# Design review: a nanobody against a Sphingomonas PilZ domain protein

The target is a PilZ domain-containing protein from Sphingomonas.

Target sequence: MSVQPIDAHEQRANLRLTLHAEGRLSEPYAGQHGIELLDISSTGARISTYRRFHTGQTLYLTVDQLRSIKCEVRWSRPGEVGVAFERPLHVAILEHLAAAHRT

Starting nanobody (VHH), numbered sequentially along its chain: QVQLVESGGGMVQPGGSLRLSCAASGFTDGNYLMSWVRRAPGKGPEWVSTINSDGSIQSYADSVKGRFTISRDNAKNTLYLQMNSLKPEDTALYYCATINSSDDYGYSHWGQGTQVTVSS

Computed backbone of the complex, before any changes:
Amino acid sequence: MSVQPIDAHEQRANLRLTLHAEGRLSEPYAGQHGIELLDISSTGARISTYRRFHTGQTLYLTVDQLRSIKCEVRWSRPGEVGVAFERPLHVAILEHLAAAHRT
Amino acid sequence: QVQLVESGGGMVQPGGSLRLSCAASGFTDGNYLMSWVRRAPGKGPEWVSTINSDGSIQSYADSVKGRFTISRDNAKNTLYLQMNSLKPEDTALYYCATINSSDDYGYSHWGQGTQVTVSS
Repeated sequence: MSVQPIDAHEQRANLRLTLHAEGRLSEPYAGQHGIELLDISSTGARISTYRRFHTGQTLYLTVDQLRSIKCEVRWSRPGEVGVAFERPLHVAILEHLAAAHRT
Repeated sequence: QVQLVESGGGMVQPGGSLRLSCAASGFTDGNYLMSWVRRAPGKGPEWVSTINSDGSIQSYADSVKGRFTISRDNAKNTLYLQMNSLKPEDTALYYCATINSSDDYGYSHWGQGTQVTVSS
């Protein structure tokens, strides 16, 4: 595999944005659910939802033009779910979300 | 198949301006975040700027804020970077790229780059 000259995915693992962004969570073969994204980092997100999920469950997050981000449920409690992304998000994605949704 | 072709690079004196273009073709939908990334000699890639699909949201690296402006013309499938007040440290190979979150949380497609050289 050739090294892509524009891959700039090395970034601070601790950067976390607090935001309020409408989005959707998809369960495979079970439809989509409206949610609110509460915070996001390169490795995961905290999501406001009335749906219950199982730890280890695979979900797909959509916000803005960031479609079908594969996540795994790390914890679920009434009103909230915490997920981890399969692969870290690029810094350009976090900067876009900051520009669009912070505050 | 998707192709991105950068142009508009060249040599310019410090304080000068350049406008880069990126012609995009082969997309089956138009909903991509698009970015400029640069690579200076001896350094790794550096993200410069990102614009969303309708052009309403832009973001910039701190090193270029106030000097560079990203824009896009969706009718022409073209991305632009207006670079003003250029400095020697802006010397780099500039790439345009798409960002697609579906299978890859990094850049999905990229061009071959256009060289910008800022020197007196």

None of these binders has been made or assayed, so every structure and binding effect described here is a prediction.

## The target's Q65 edge and the base of CDR3

The first candidate carries S53->T in CDR2, and the model finds it about as likely to bind as the starting design. Binder S53 hydrogen bonds to target Q65 through both backbone and side chain, while T53 has no stable contact. Elsewhere, binder L33 reaches target L66 and binder D104 gains a salt bridge to target R87, but binder D103 and Y105 lose contacts. These changes may offset each other, and serine stays.

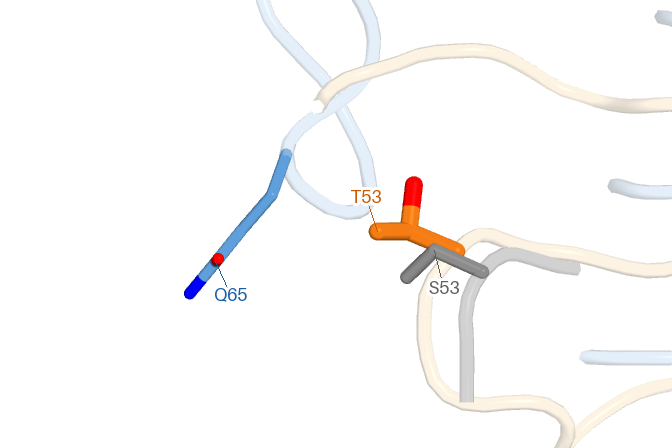
S53->T beside target Q65, with the old side chain in gray, the new one in orange and the target residue in blue. Dashes in these pictures mark polar contacts in a single prediction; the text goes by what most predictions agree on, which may be fewer bonds.

Combining L33->D in CDR1 with S101->W and Y107->M in CDR3 makes binding far less likely, by the model. In the starting design, binder L33 rests on target Q65 and H96, binder S101 meets target L66 and the R67 backbone, and binder Y107 lies against target I6 and H90. The variant cannot be placed reliably. A new charge in a packed site or the bulk of tryptophan could be responsible, but the effects cannot be separated.

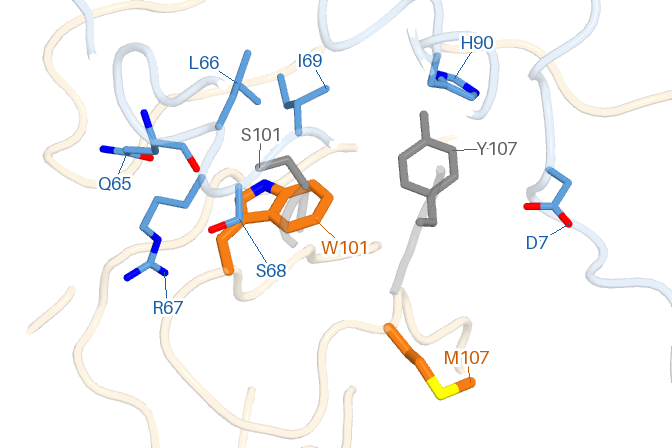
S101->W and Y107->M laid onto the earlier design's pose, with target D7, Q65 to I69 and H90.

With A97->Y at the base of CDR3, the nanobody is predicted to be much less likely to bind. The alanine only grazes target I6, and the tyrosine variant has no dependable pose. There is little direct contact to lose, which suggests that the large ring lacks room or disturbs the loop.

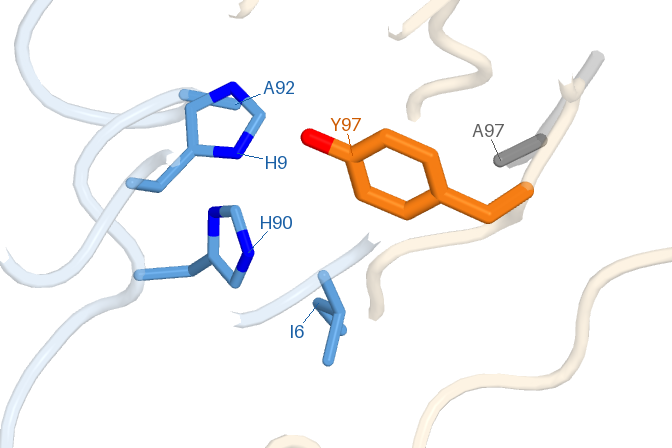
A97->Y with target I6, H9, H90 and A92.

L33->T, alone in CDR1, sharply lowers the modelled likelihood of binding. Leucine lies against target Q65 and H96, and with threonine the model settles on no clear arrangement. Threonine is shorter, more polar and branched close to the backbone, so it probably cannot cover the same surface.

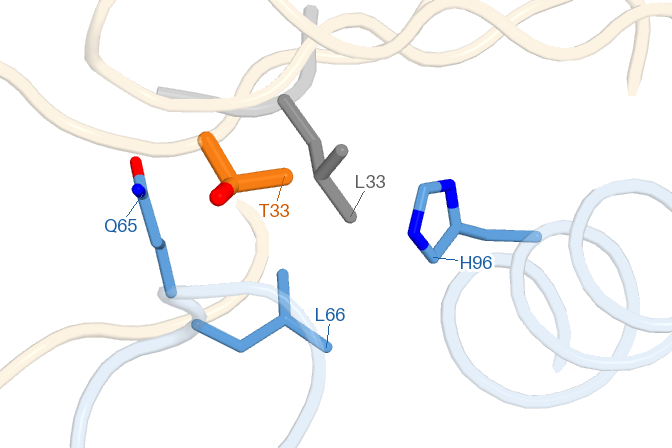
L33->T with target Q65, L66 and H96.

## CDR3 along target R87 to I93

A candidate with N52->Y in CDR2 and S102->R and Y105->A in CDR3 is far less likely to bind in the model. Binder N52 only brushes target Q65 and H96, as binder S102 does target R67 and S68. Binder Y105 does much more, packing against target I69, R87 and L89 and hydrogen bonding to the backbone of target K70 and H90. No reliable complex emerges. Losing that ring is a plausible cause, though the larger side chains at 52 and 102 may also interfere.

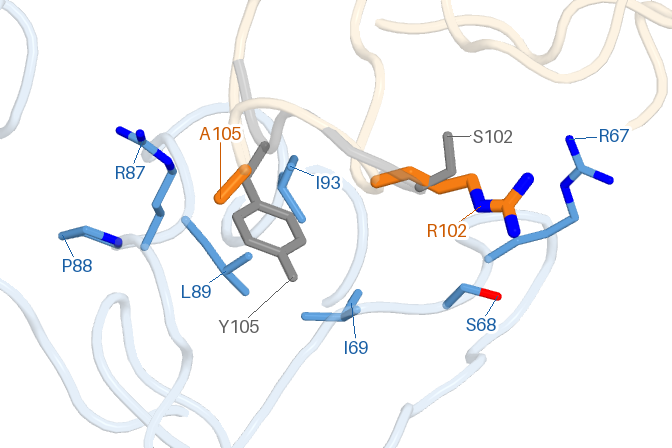
Y105->A and S102->R with target R67 to I69, R87 to L89 and I93.

D103->W in CDR3 leaves the predicted likelihood of binding essentially unchanged. Both residues hydrogen bond to target R87 through their backbone, which may explain why such different side chains are tolerated. Binder Y105 loses its backbone bond to target H90, and the substitution is not kept.

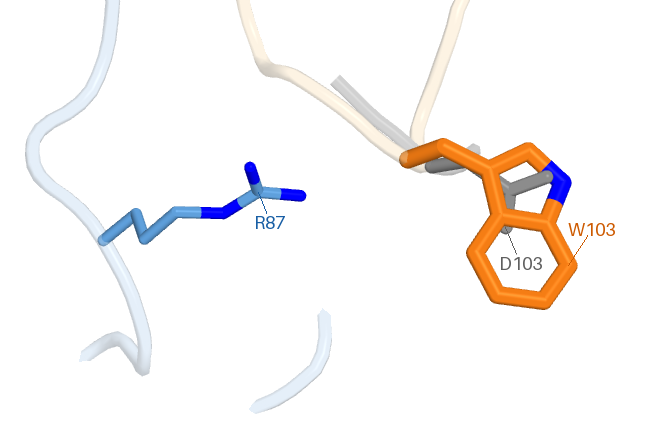
D103->W beside target R87.

After I99->S in CDR3, the model rates binding as much less likely. Binder I99 sits against target I93, pairing one nonpolar side chain with another, and the serine variant has no trustworthy placement. A small hydroxyl side chain probably leaves this greasy patch of the target helix poorly covered.

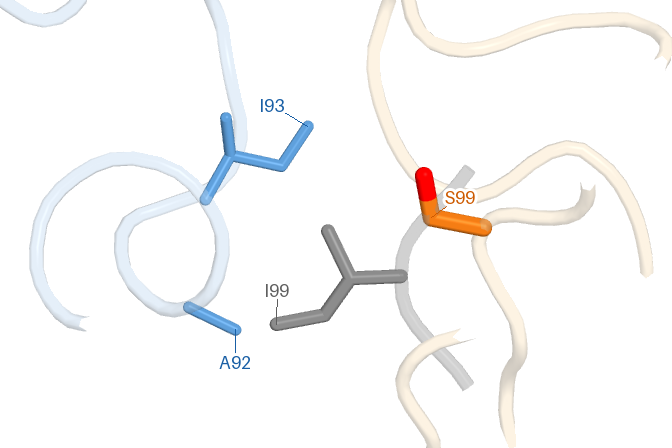
I99->S with target A92 and I93.

D104->P in CDR3 makes the nanobody more likely to bind, by the model, and this candidate becomes the best design so far. The aspartate only skims target R87. Proline nestles among target L66, I69, L89 and I93, and its backbone hydrogen bonds to that of target H90. The loop adjusts around it: binder S101 gains bonds to the backbone of target Q65 and R67, binder Y105 lets go of target I69 and K70, and binder D103 loses its backbone bond to target R87. A compact nonpolar ring seems to suit this hydrophobic pocket, and it may also stiffen the loop.

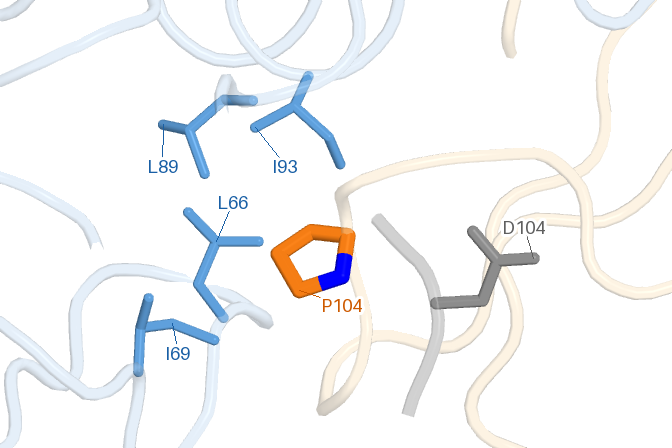
D104->P, with the old binder laid onto the new pose, among target L66, I69, L89 and I93.

## CDR1 and CDR3 around the target helix

On the P104 design, L33->F in CDR1 with I99->D and Y107->P in CDR3 is predicted to make binding far less likely. Beforehand, binder L33 contacts target Q65, I93 and H96, binder I99 contacts target H90 and I93, and binder Y107 lies on target I6 and H90, hydrogen bonding to the latter. Afterwards the pose is uncertain. A charge beside target I93 looks unfavorable, but the phenylalanine's bulk or the proline's backbone constraint could matter too.

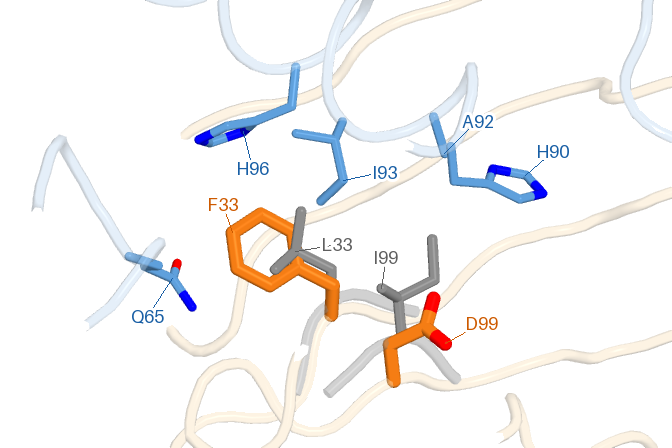
L33->F and I99->D laid onto the earlier design's pose, with target Q65, H90, A92, I93 and H96.

For S35->F in CDR1, the computed chance of binding drops steeply. Serine makes only glancing contact with target A92, and the phenylalanine variant cannot be positioned with confidence. As at binder position 97, a small residue may be all that fits.

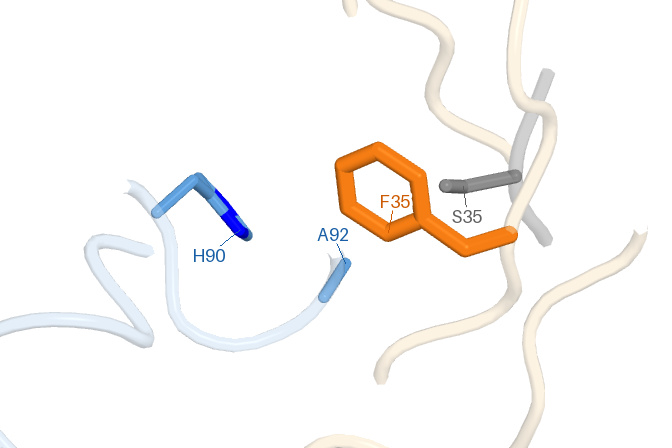
S35->F with target H90 and A92.

D29->A in CDR1, together with S101->L and G106->A in CDR3, gives a candidate that the model finds more likely to bind, and all three pass into the best design so far. Binder S101 contacts target Q65 and hydrogen bonds to the target backbone at Q65 and R67, whereas leucine lies against target Q65 and L66. Binder position 29 has no lasting contact either way. Binder G106 grazes target H90, and A106 grazes both that residue and target D7. Hydrogen bonds from binder S53 to target Q65 and from binder Y107 to target H90 disappear. Added nonpolar contact with target L66 is a reasonable explanation, but this candidate does not isolate it.

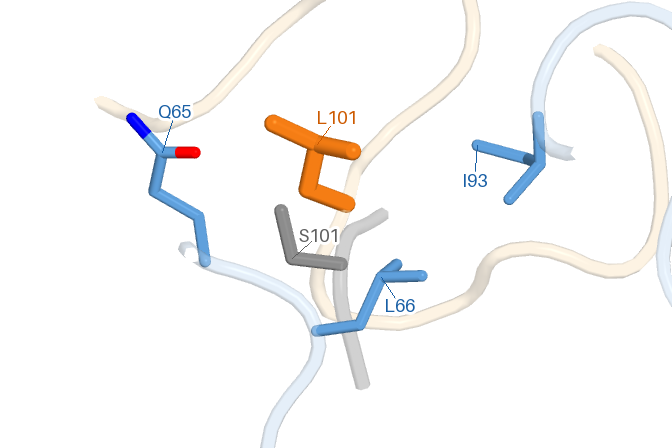
S101->L with target Q65, L66 and I93.

Y105->D in CDR3 leaves the design much less likely to bind, according to the model. The tyrosine rests on target R87 and L89, and the aspartate variant has no convincing pose. An acid might seem a natural partner for arginine, but this site appears to need a broad ring against the arginine's side chain and the nearby leucine.

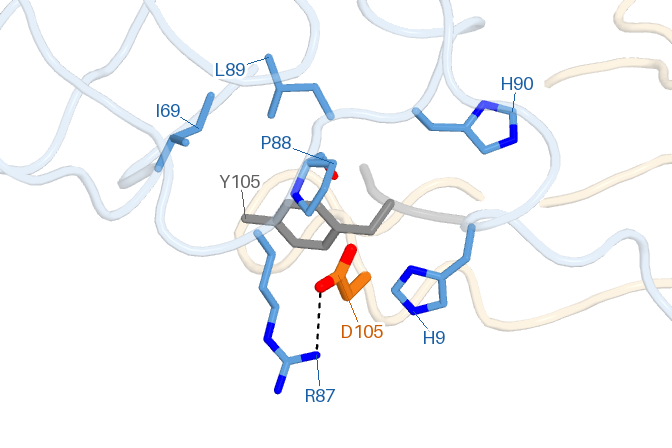
Y105->D with target H9, I69 and R87 to H90.

A29->D restores the starting residue in CDR1 and raises the predicted likelihood of binding, so it joins the best design so far. Neither residue holds a contact with the target. Binder L33 gains packing against target I93, but the contacts do not explain how position 29 helps. The result suggests that the earlier gain comes from S101->L, G106->A or both.

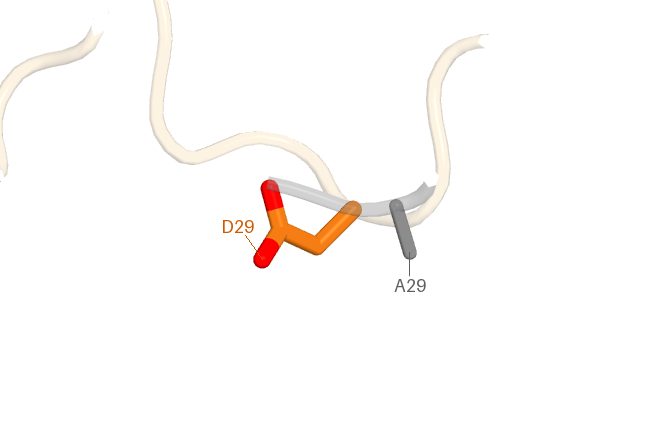
A29->D, with no target residue close enough to be drawn.

## CDR3 around target H90

With P104->Y in CDR3, the model judges the nanobody less likely to bind. Tyrosine reaches the same target residues as proline, L66, I69, L89 and I93, but lacks the backbone hydrogen bond to target H90. Binder D103 also loses a salt bridge to target R87, binder Y105 leaves target L89, and binder L33 leaves target I93. Occupying the pocket is apparently not enough, and proline's size and fixed backbone probably help seat its neighbors.

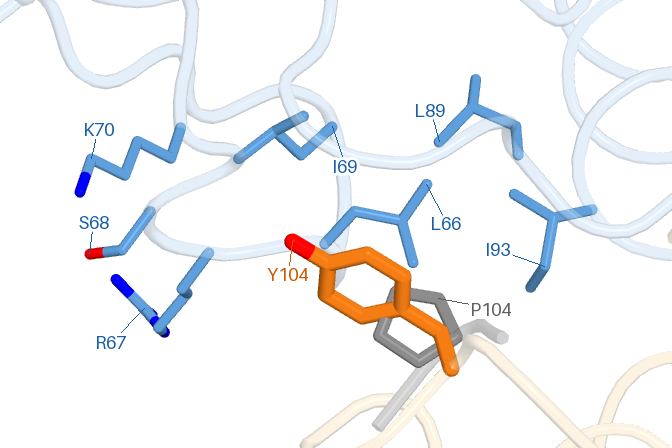
P104->Y with target L66 to K70, L89 and I93.

I57->Y in CDR2, with L101->P and Y107->F in CDR3, makes modelled binding far less likely. Binder I57 spans target H96, A99 and A100, while tyrosine misses A99. Binder P101 still meets target Q65 and L66, and binder F107 keeps target H90 and adds target I6. Binder S53 regains its bond to target Q65, but packing is lost between binder L33 and target I93, binder W47 and target V91, and binder I99 and target H90. This suggests a looser fit along the helix, which cannot be pinned on any one substitution.

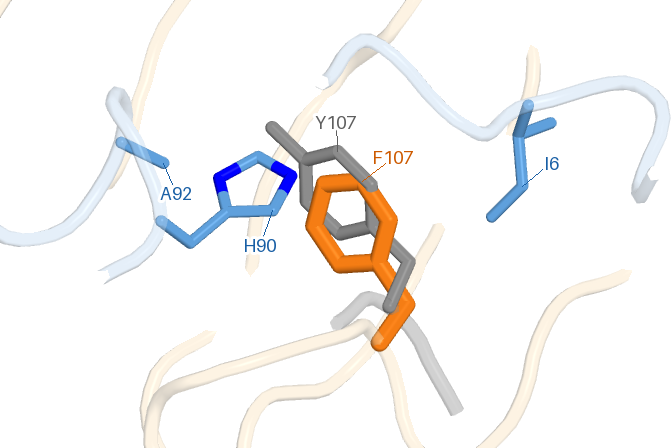
Y107->F with target I6, H90 and A92.

The single substitution Y107->Q in CDR3 yields a candidate much less likely to bind in the prediction. Tyrosine leans on target H90, whereas glutamine contacts target Q4 in a shifted pose. Binder L101 gains a backbone bond to target R67, but binder P104 loses its bond to target H90 and its contact with target I93, and the salt bridge from binder D103 to target R87 breaks. The ring at 107 may help hold the whole loop in register.

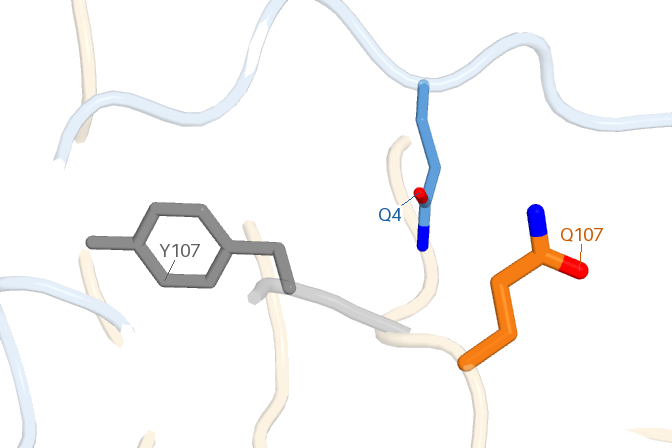
Y107->Q beside target Q4, with the old binder laid onto the new pose.

## CDR1 and CDR2 near target H96

A candidate with N31->M and L33->M in CDR1 and Y105->R in CDR3 is, by the model, far less likely to bind. Binder N31 is in faint contact with target Q65, binder L33 sits on target I93 and H96, and binder Y105 covers target R87 and L89. The variant has no well-defined pose. An arginine at 105 could repel target R87, although the methionines may contribute as well.

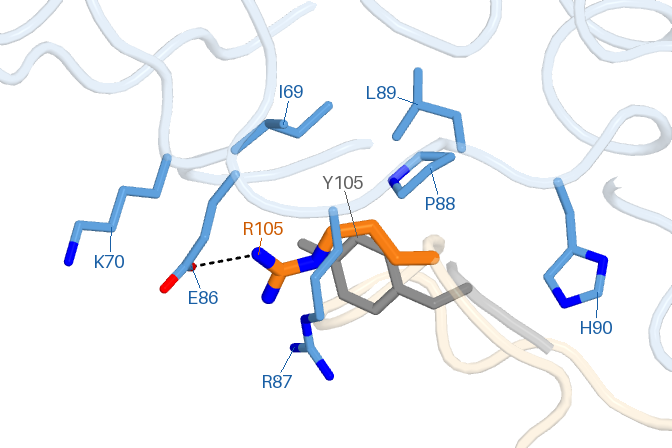
Y105->R with target I69, K70 and E86 to H90.

When N52->T and S59->W in CDR2 accompany I99->V in CDR3, the predicted chance of binding falls a long way. Binder N52 lies against target H96, binder S59 against target E95, and binder I99 against target H90 and I93. The model cannot place the variant securely. Tryptophan may crowd the helix while the shorter threonine and valine leave gaps, but none is tested alone.

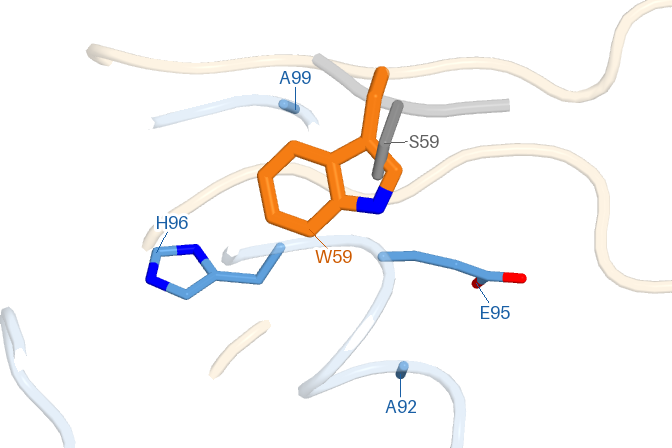
S59->W with target A92, E95, H96 and A99.

## The whole interface

The highest-ranked design in the series carries S101->L, D104->P and G106->A, with D29 as in the starting sequence. The model finds it far more likely to bind than the starting design and is confident in its interface.

Final sequence: QVQLVESGGGMVQPGGSLRLSCAASGFTDGNYLMSWVRRAPGKGPEWVSTINSDGSIQSYADSVKGRFTISRDNAKNTLYLQMNSLKPEDTALYYCATINLSDPYAYSHWGQGTQVTVSS

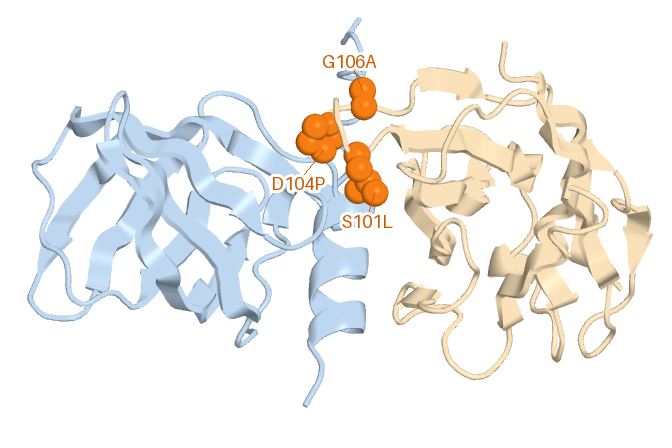
The whole final complex, with the target in pale blue, the binder in pale orange and the side chains that differ from the start as orange spheres.

The predictions favor a CDR3 that fits compactly into the hydrophobic pocket formed by target L66, I69, L89 and I93. Proline at binder position 104 does this while bonding to the backbone of target H90, and it outranks both aspartate and tyrosine. Around it, the model prefers nonpolar I99 against target H90 and I93, aromatic Y105 against target R87 and L89, and aromatic Y107 against target H90. Binder L101, on target Q65 and L66, and the small A106 are supported only as a pair. Binder D103 forms a salt bridge with target R87, though the starting design tolerates tryptophan there.

Along the target helix, the predictions favor leucine at binder position 33 against target I93 and H96. Framework W47 covers target V91, A92 and E95, and binder N52, I57 and S59 together cover target E95, H96, A99 and A100. None of these four is varied alone, so their individual requirements remain open.

The predictions argue against replacing binder L33, I99, Y105 or Y107 with polar or charged side chains, and against large rings at binder S35 and A97. Hydrogen bonds from binder S53 to target Q65 appear dispensable. Above all, the model favors close nonpolar and aromatic packing over the target's pocket and the adjoining helix.